Mutations at the interface of a nanobody with an Actinomycetes response regulator

The nanobody covered a surface of helices and neighbouring loops on a response regulator transcription factor from Actinomycetes, where hydrophobic side chains lay beside charged ones. All structures and outcomes described here were computed from predicted complexes, and none was measured.

Target sequence: MTERLMDLVSTGRATASPDPRLDRLSEREVEVLTRVGLGETNDEIASALHLSPATARTYVSRILAKLSARDRPELVVIAHRSGLVR

Starting nanobody, numbered sequentially along the chain: QVQLQESGGGLVQAGGSLRLSCTVSGRTSNSPVGGWFRQAAGKGREFVAAMNRVLGDTYHTDSVKGRFTISKDSAKNTMYLQMNSLKPEDTAVYYCAHAFNIGIMLNPAAIKNWGQGTQVTVSS

Backbone model:
């Protein structure tokens, strides 16, 4: 555990700087963005967070708008670059 | 503005247990990683444990592994540190913090919002 934590810090990946636009997101929206970053579909996100697929889709659309992102792949990049996922 | 409040500290005999709570007041934090630090008299703050509240991953420093458990109650927006088998060496002021990722959590100089702390004293 301790060596793994030190490895995360020393590799620089654990020090990824969050995109400042993430401050615009609610807690639930950060949860959804994190799962988008894992590659989950709207159905998978809905199951994990106990939402309907339509509600999960709505969250993704809101996140796209708040982050001025073109599409879902750009959300994946933002999540990884911000250190929300590994 | 996010404000964190620790509670649950106190005086306990060695071998005893305490559960610390970390609650958010003011603006709700959207940061997925929550963690605990402690500061013994005359020392710097040291990492104790953290969890990613979305992914479920947990991290513990070696000296508390197996004795301390970090958890959350999403309904109450509360994070807990269950401390079992307490030792005099665990005596410290305990602080909670939130961060966007584990790397920031492990770098206390990058943490912007701390609670006021709660004292834990373990007598022999």
């Amino acid at each position: 555990m301790t060596e793994r934590l030190m490895d995360l810090v020393s590799t620089g990946r654990a020090t990824a700087s969050p995109d400042p636009r993430l401050d615009r997101l609610s807690e639930r929206e950060v949860e959804v963005l994190t799962r988008v970053g894992l590659g989950e579909t709207n159905d998978e996100i809905a199951s994990a967070l106990h939402l309907s697929p339509a509600t999960a889709r709505t969250y993704v659309s809101r996140i796209l708008a708040k982050l001025s992102a073109r599409d879902r792949p750009e959300l994946v990049v933002i999540a990884h670059r911000s250190g929300l996922v590994r | 503005q996010v404000q964190l409040q620790e509670s649950g500290g106190g005086l306990v005999q060695a071998g005893g247990s305490l559960r610390l709570s970390c609650t958010v007041s003011g603006r709700t934090s959207n940061s997925p990683v929550g963690g605990w630090f402690r500061q013994a008299a005359g020392k710097g703050r040291e990492f104790v444990a953290a969890m990613n509240r979305v992914l479920g991953d947990t991290y513990h420093t070696d000296s508390v592994k197996g004795r301390f458990t970090i958890s959350k109650d999403s309904a109450k927006n509360t994070m807990y540190l269950q401390m079992n088998s307490l030792k005099p060496e665990d005596t410290a002021v305990y602080y909670c913090a939130h961060a966007f990722n584990i790397g920031i959590m492990l770098n206390p100089a990058a943490i912007k919002n701390w609670g006021q702390g709660t004292q834990v004293t373990v007598s022999s």

The starting design served as the first lead, and every round mutated the binder from the current lead.

Round 1 tested Ser29Tyr + Tyr59Trp + Phe100Leu. Ser29 in CDR1 had grazed target Glu27, Tyr59 in CDR2 had rested on target Leu5 and Leu8, and Phe100 in CDR3 on target Pro18 and Leu22. The prediction flagged a large loss of affinity. No reliable pose emerged, so the loss could not be traced to any contact.

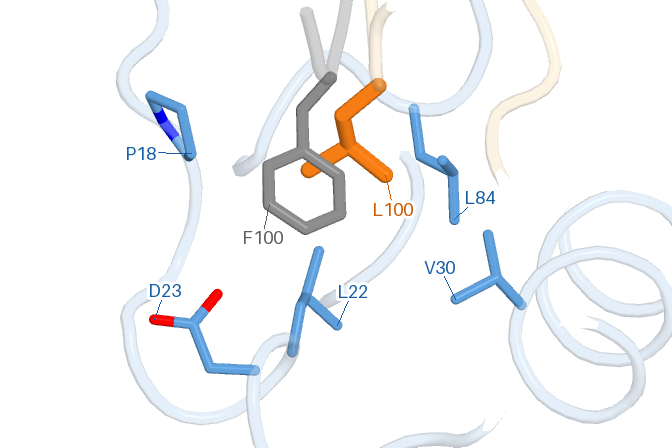
Phe100Leu near target Pro18 and Leu22, with the old side chain gray, the new one orange and target residues blue. Here and below, any dashes link polar atoms that lie close in one sampled model; a bond that most other predictions lack is treated as absent in the text.

Round 2 changed the same two aromatic residues with Tyr59Asn + Phe100Ile. In the model, the nanobody appeared far worse at binding. Ile100 kept the old contacts and added target Leu84, but Asn59 found no stable partner, and framework residues Phe47 and Asp62 lost contacts with the target's N-terminal segment. Loosening there may have contributed.

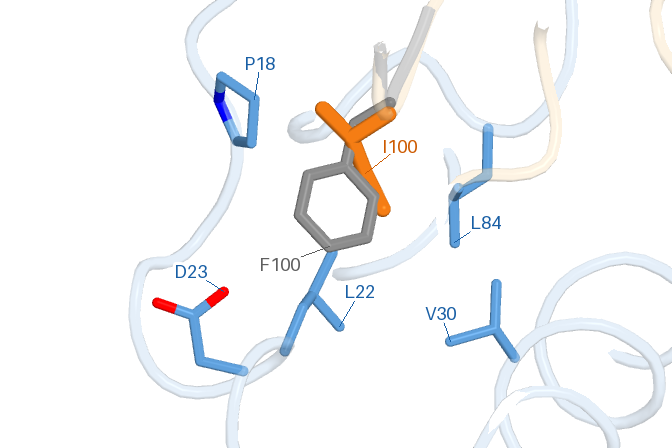
Phe100Ile beside target Pro18, Leu22 and Leu84.

Round 3 introduced Leu106Asp at a CDR3 residue that had leaned on target Leu5. The variant was predicted to rank far below the current lead. Asp106 met target Val9 instead, and binder Tyr59 also lost Leu5. A carboxylate probably suited these nonpolar neighbours poorly, since it must shed water without gaining a charged partner.

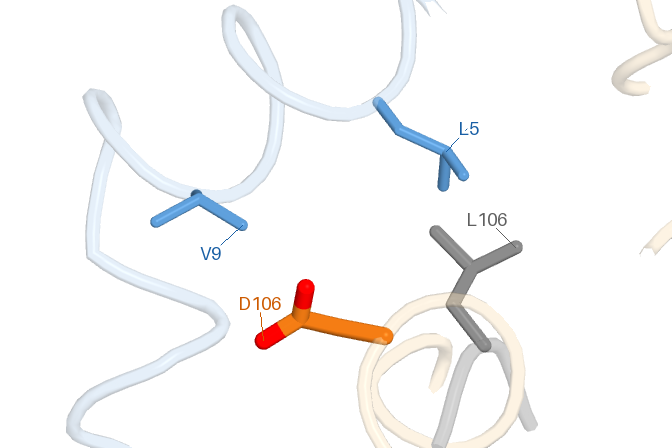
Leu106Asp with target Leu5 and Val9.

Round 4 combined Thr28Asn + Asn101Ile. Thr28 had brushed target Glu27, while Asn101 had hydrogen-bonded to the target backbone at Ala16 and Ser82 and lain against Gly83. Computed target engagement fell sharply, and the binder could not be placed with confidence. Isoleucine lacks the hydrogen-bonding amide of asparagine, a plausible cause that this pair did not isolate.

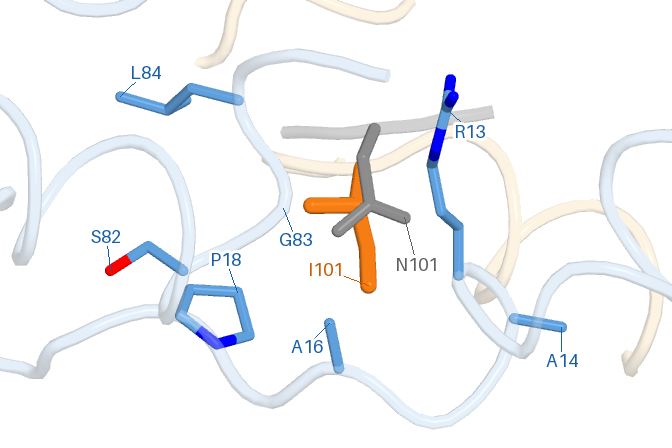
Asn101Ile among target Ala16, Ser82 and Gly83.

Round 5 altered CDR3 with Phe100Leu + Gly103Asp + Ile104Thr. Phe100 and Ile104 had shared target Pro18, and Gly103 had just reached target Ala14. With these mutations, the modelled complex was weaker. Leu100 retained target Pro18 and Leu22 and Asp103 met target Thr15, but Thr104 hardly reached Pro18. Less hydrophobic cover over that proline may explain the decline.

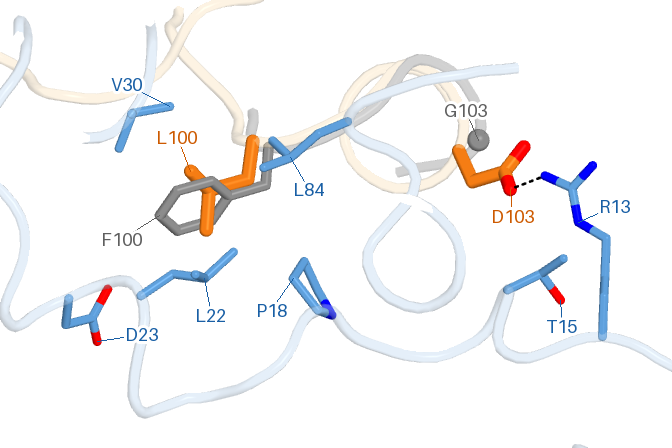
Phe100Leu and Gly103Asp with target Thr15, Pro18 and Leu22.

Round 6 tested Val54Ile + Thr58Ala in CDR2. Val54 had sat against target Glu31 and Thr34, its backbone hydrogen-bonded to Arg35, and Thr58 had skimmed target Met1. The calculation marked this as probably neutral, and the lead was unchanged. Ile54 added target Val30 but lost the hydrogen bond, perhaps an even trade, while Ala58 made no lasting contact.

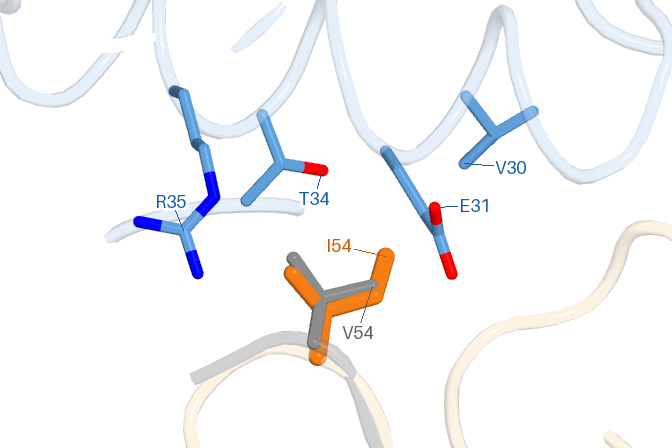
Val54Ile beside target Val30, Glu31, Thr34 and Arg35.

Round 7 applied Arg53Gly + Tyr59Val. Arg53 had formed a salt bridge with target Glu27, and Tyr59 had covered target Leu5 and Leu8. A large drop in predicted affinity was flagged. The pose was too uncertain to inspect, though glycine could not have kept the salt bridge.

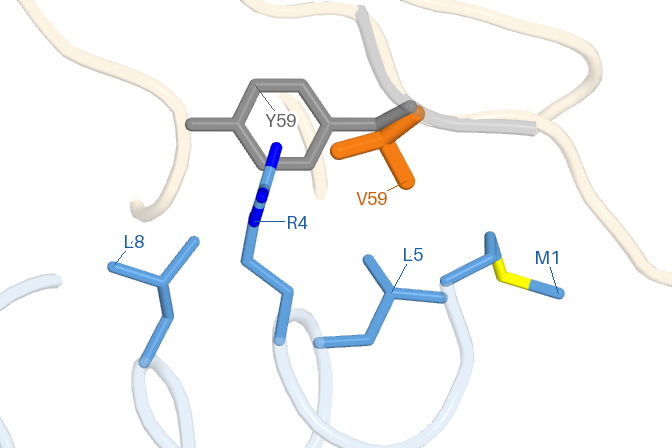
Tyr59Val near target Arg4, Leu5 and Leu8.

Round 8 introduced Phe100Trp + Gly103Arg, replacing the ring on target Pro18 and Leu22 and the glycine near target Ala14. In the model, the nanobody appeared better at binding, and it became the current lead. Trp100 kept both contacts and extended to target Val30, whereas Arg103 only grazed target Thr15 and Ala16. The larger ring probably filled the hydrophobic patch more fully, although neither mutation was tested alone.

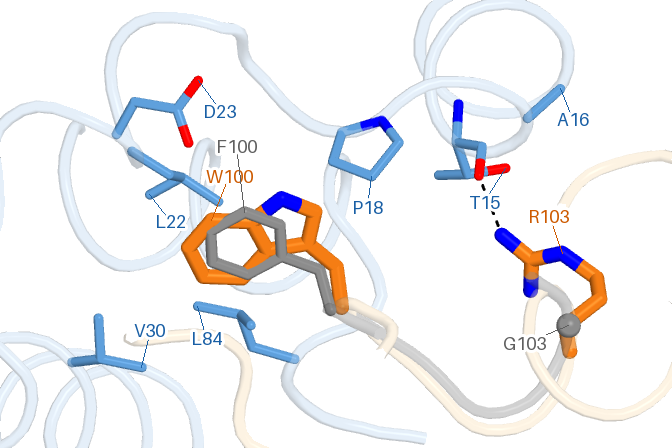
Phe100Trp and Gly103Arg with target Thr15, Ala16, Pro18, Leu22 and Val30.

Round 9 tested Asn101Ala + Ile104His. Asn101 had hydrogen-bonded to the backbone of target Ser82, and Ile104 had rested on target Pro18. Its expected binding placed the variant far below the current lead. Both interactions disappeared, and in a shifted pose binder Trp100 left Pro18 for target Ser82 and Leu84. The original pair may have held CDR3 in position.

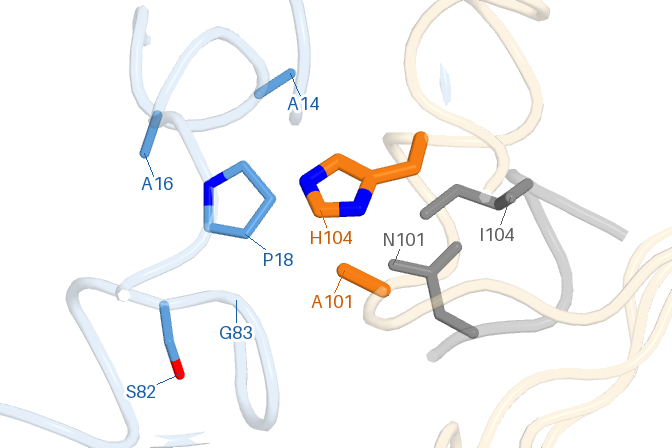
Asn101Ala and Ile104His near target Pro18, Ser82 and Gly83.

Round 10 made the single mutation Arg53Ile, at the residue paired with target Glu27. Predicted engagement was greatly reduced. Ile53 had no stable contact, binder Ile104 lost target Pro18, and new hydrogen bonds from Trp100 to target Ser82 did not compensate. The salt bridge therefore seemed to be an important anchor.

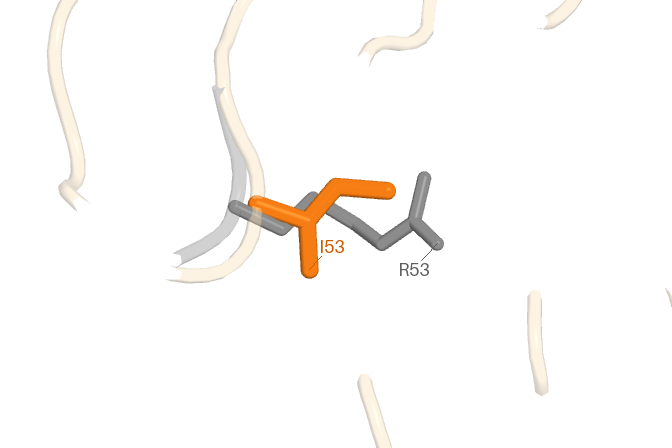
Arg53Ile, with the old binder superimposed on the new pose.

Round 11 introduced Asn30His in CDR1. Asn30 had hydrogen-bonded to the target backbone at Leu22 and Leu25 and touched Val30. The modelled complex was tighter, and the mutation was carried forward. His30 lay against target Ser26 and Glu27, while Trp100 gained target Leu84 and Arg103 gained target Leu8 and Gly12. Better packing across the interface apparently outweighed the lost hydrogen bonds.

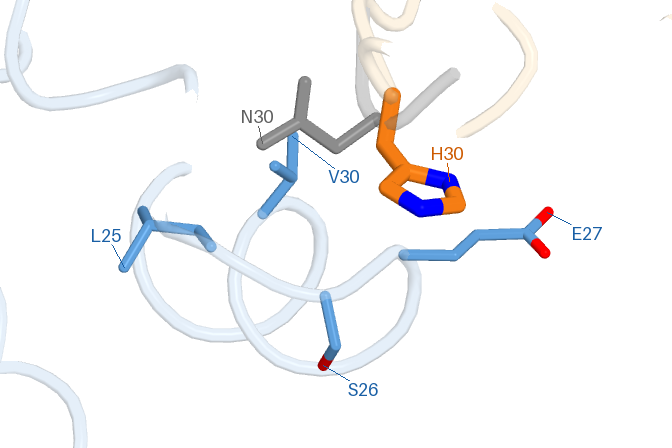
Asn30His beside target Ser26 and Glu27, with the old binder superimposed on the new pose.

Round 12 combined Ser29Tyr + Leu55Ile + Arg103Gly. Ser29 had skimmed target Asp23, Leu55 had covered target Thr34 and Leu38, and Arg103 had hydrogen-bonded to the target backbone at Leu8 and Arg86. The calculation indicated a much poorer binder. Tyr29 and Gly103 had no firm contacts, and Ile55 kept only Leu38. The lost hydrogen bonds and thinner helix packing could both have mattered.

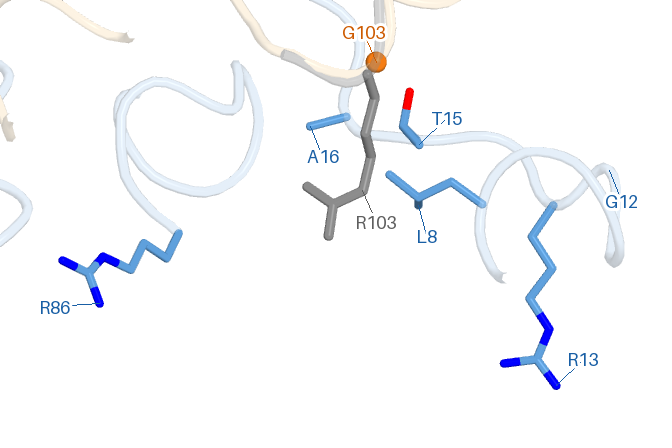
Arg103Gly among target Leu8, Gly12 and Arg86.

Round 13 tested Asn52Arg + Leu106Ile. Asn52 had lightly touched target Leu84, and Leu106 had lain on target Leu5 and Val9. The prediction flagged a large affinity loss. Ile106 preserved its contacts, but Arg52 came close to target Arg4, which suggested repulsion between like charges.

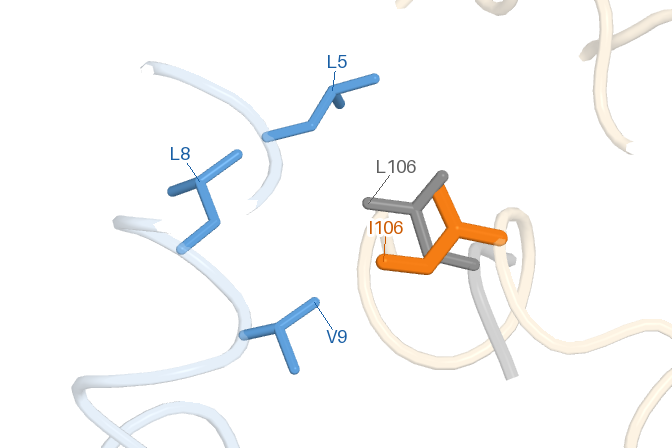
Leu106Ile with target Leu5, Leu8 and Val9.

Round 14 applied His30Thr to the residue lying against target Ser26 and Glu27. In the model, this left the nanobody worse at binding. Thr30 touched the same residues, so its own contacts did not explain the result. Binder Arg103 lost target Gly12, possibly reflecting a change in seating.

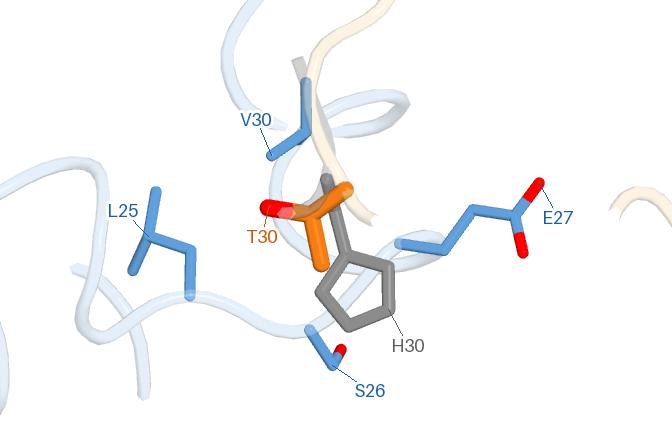
His30Thr near target Ser26 and Glu27.

Round 15 introduced His30Tyr + Leu55Val + Leu106Gln, at residues that had met target Ser26 and Glu27, Thr34 and Leu38, and Leu5 and Val9, respectively. The variant was expected to rank far below the current lead. The binder moved, with Tyr30 on target Glu27 and Val30, Val55 scarcely reaching its partners and Gln106 disengaged. Shortening one leucine and making the other polar probably cost hydrophobic packing.

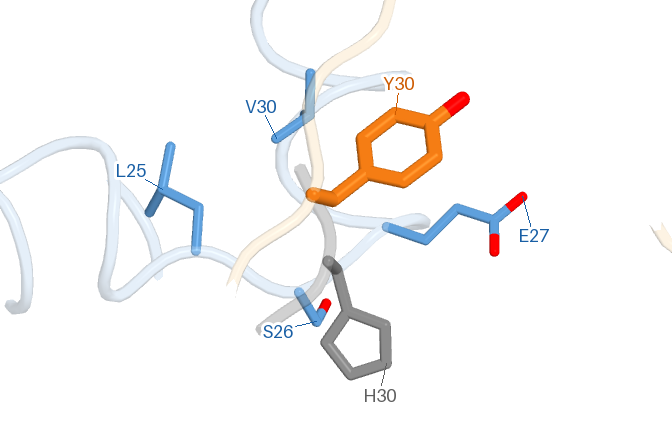
His30Tyr beside target Ser26, Glu27 and Val30.

Round 16 tested Pro32Phe + Tyr59Arg + Leu106Trp. Pro32 had fitted against target Val30 and Leu84, and the other two residues had shared target Leu5. Computed engagement dropped steeply, and no dependable pose was found. The bulky new rings may have crowded the interface, but no contacts were available to confirm this.

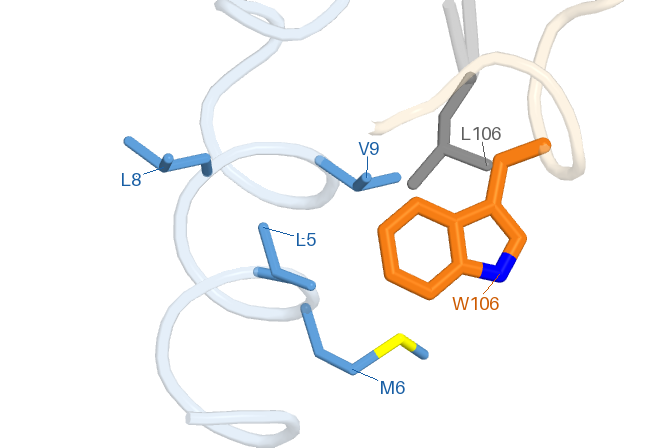
Leu106Trp near target Leu5, Met6, Leu8 and Val9.

Round 17 combined Val54Leu + Ile104Thr. Val54 had contacted target Glu31 and Thr34, and Ile104 target Pro18. With both introduced, the predicted complex was much weaker. Leu54 exchanged Thr34 for target Val30, and Thr104 again hardly reached Pro18. As in round 5, threonine seemed a poor cover for the proline, though it was never tested alone.

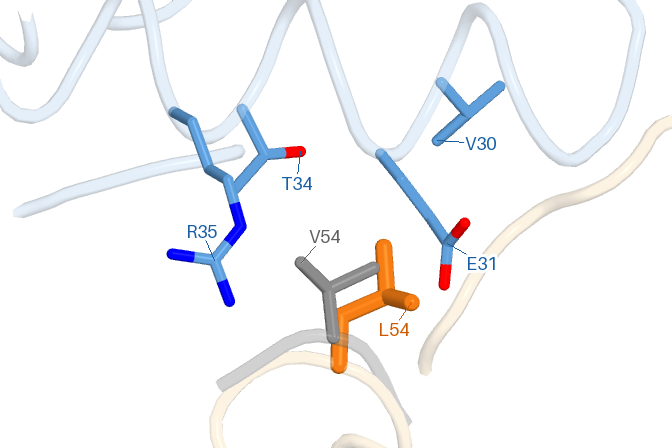
Val54Leu with target Val30, Glu31 and Thr34.

Round 18 applied Asp57Trp + Tyr59Lys + Arg103Asp. Asp57 had lacked a stable partner, Tyr59 had rested on target Leu5, and Arg103 had hydrogen-bonded to the target backbone at Leu8 and Arg86. The calculation indicated a better binder, which became the current lead. Trp57 lay against target Arg86 and hydrogen-bonded to its backbone, while Asp103 formed a salt bridge with Arg86 and a hydrogen bond to the backbone of target Ala16. Binder Leu55 gained target Val85, Lys59 had no lasting contact, and packing from Phe47 and Ile102 onto target Leu5 and Leu8 was lost. A closer hold on the target's C-terminus probably outweighed those losses, although no single mutation could be credited.

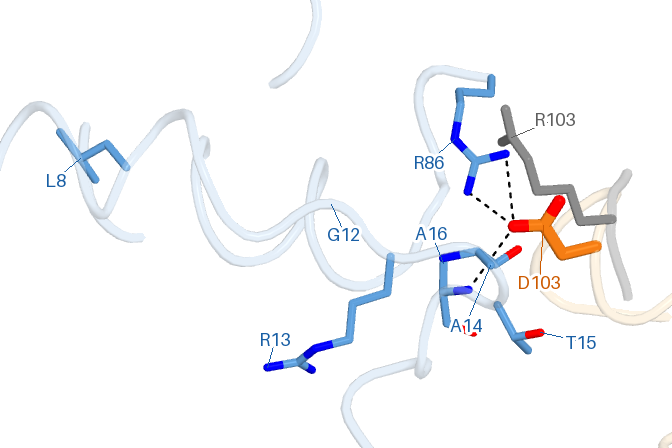
Arg103Asp among target Thr15, Ala16 and Arg86.

The best design was that of round 18, which differed from the start by Asn30His + Asp57Trp + Tyr59Lys + Phe100Trp + Gly103Asp. It was predicted to bind far better than the starting nanobody, and its interface was modelled with confidence.

Final sequence: QVQLQESGGGLVQAGGSLRLSCTVSGRTSHSPVGGWFRQAAGKGREFVAAMNRVLGWTKHTDSVKGRFTISKDSAKNTMYLQMNSLKPEDTAVYYCAHAWNIDIMLNPAAIKNWGQGTQVTVSS

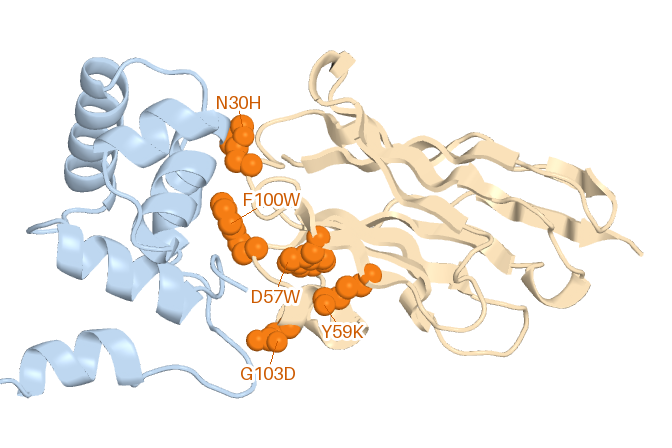
The whole final complex, with the target pale blue, the binder pale orange and side chains that differ from the start as orange spheres.

Overall, the predictions favored a hydrophobic centre supported by complementary charges. Binder Trp100 covered target Pro18, Leu22 and Val30, with nonpolar Ile104 also on Pro18, while aliphatic Val54 and Leu55 followed the target helix from Glu31 to Leu38. Positive Arg53 paired with target Glu27 and Glu31, and acidic Asp103 and aromatic Trp57 together engaged target Arg86. Histidine was preferred over asparagine or threonine at binder position 30, and Asn101 supplied a hydrogen bond to the backbone of target Ser82. Single mutations supported Arg53, His30 and, in the starting design, Leu106; the other preferences were inferred from combined changes.

The predictions disfavored removing the charge at binder position 53 or placing aspartate at 106. With less certainty, they also argued against smaller side chains at 55 and 100, polar ones at 104, loss of the amide at 101, and a positive charge at 52 near target Arg4. Binder Tyr59 appeared dispensable, but only in the design that also gained new contacts with the target's C-terminus.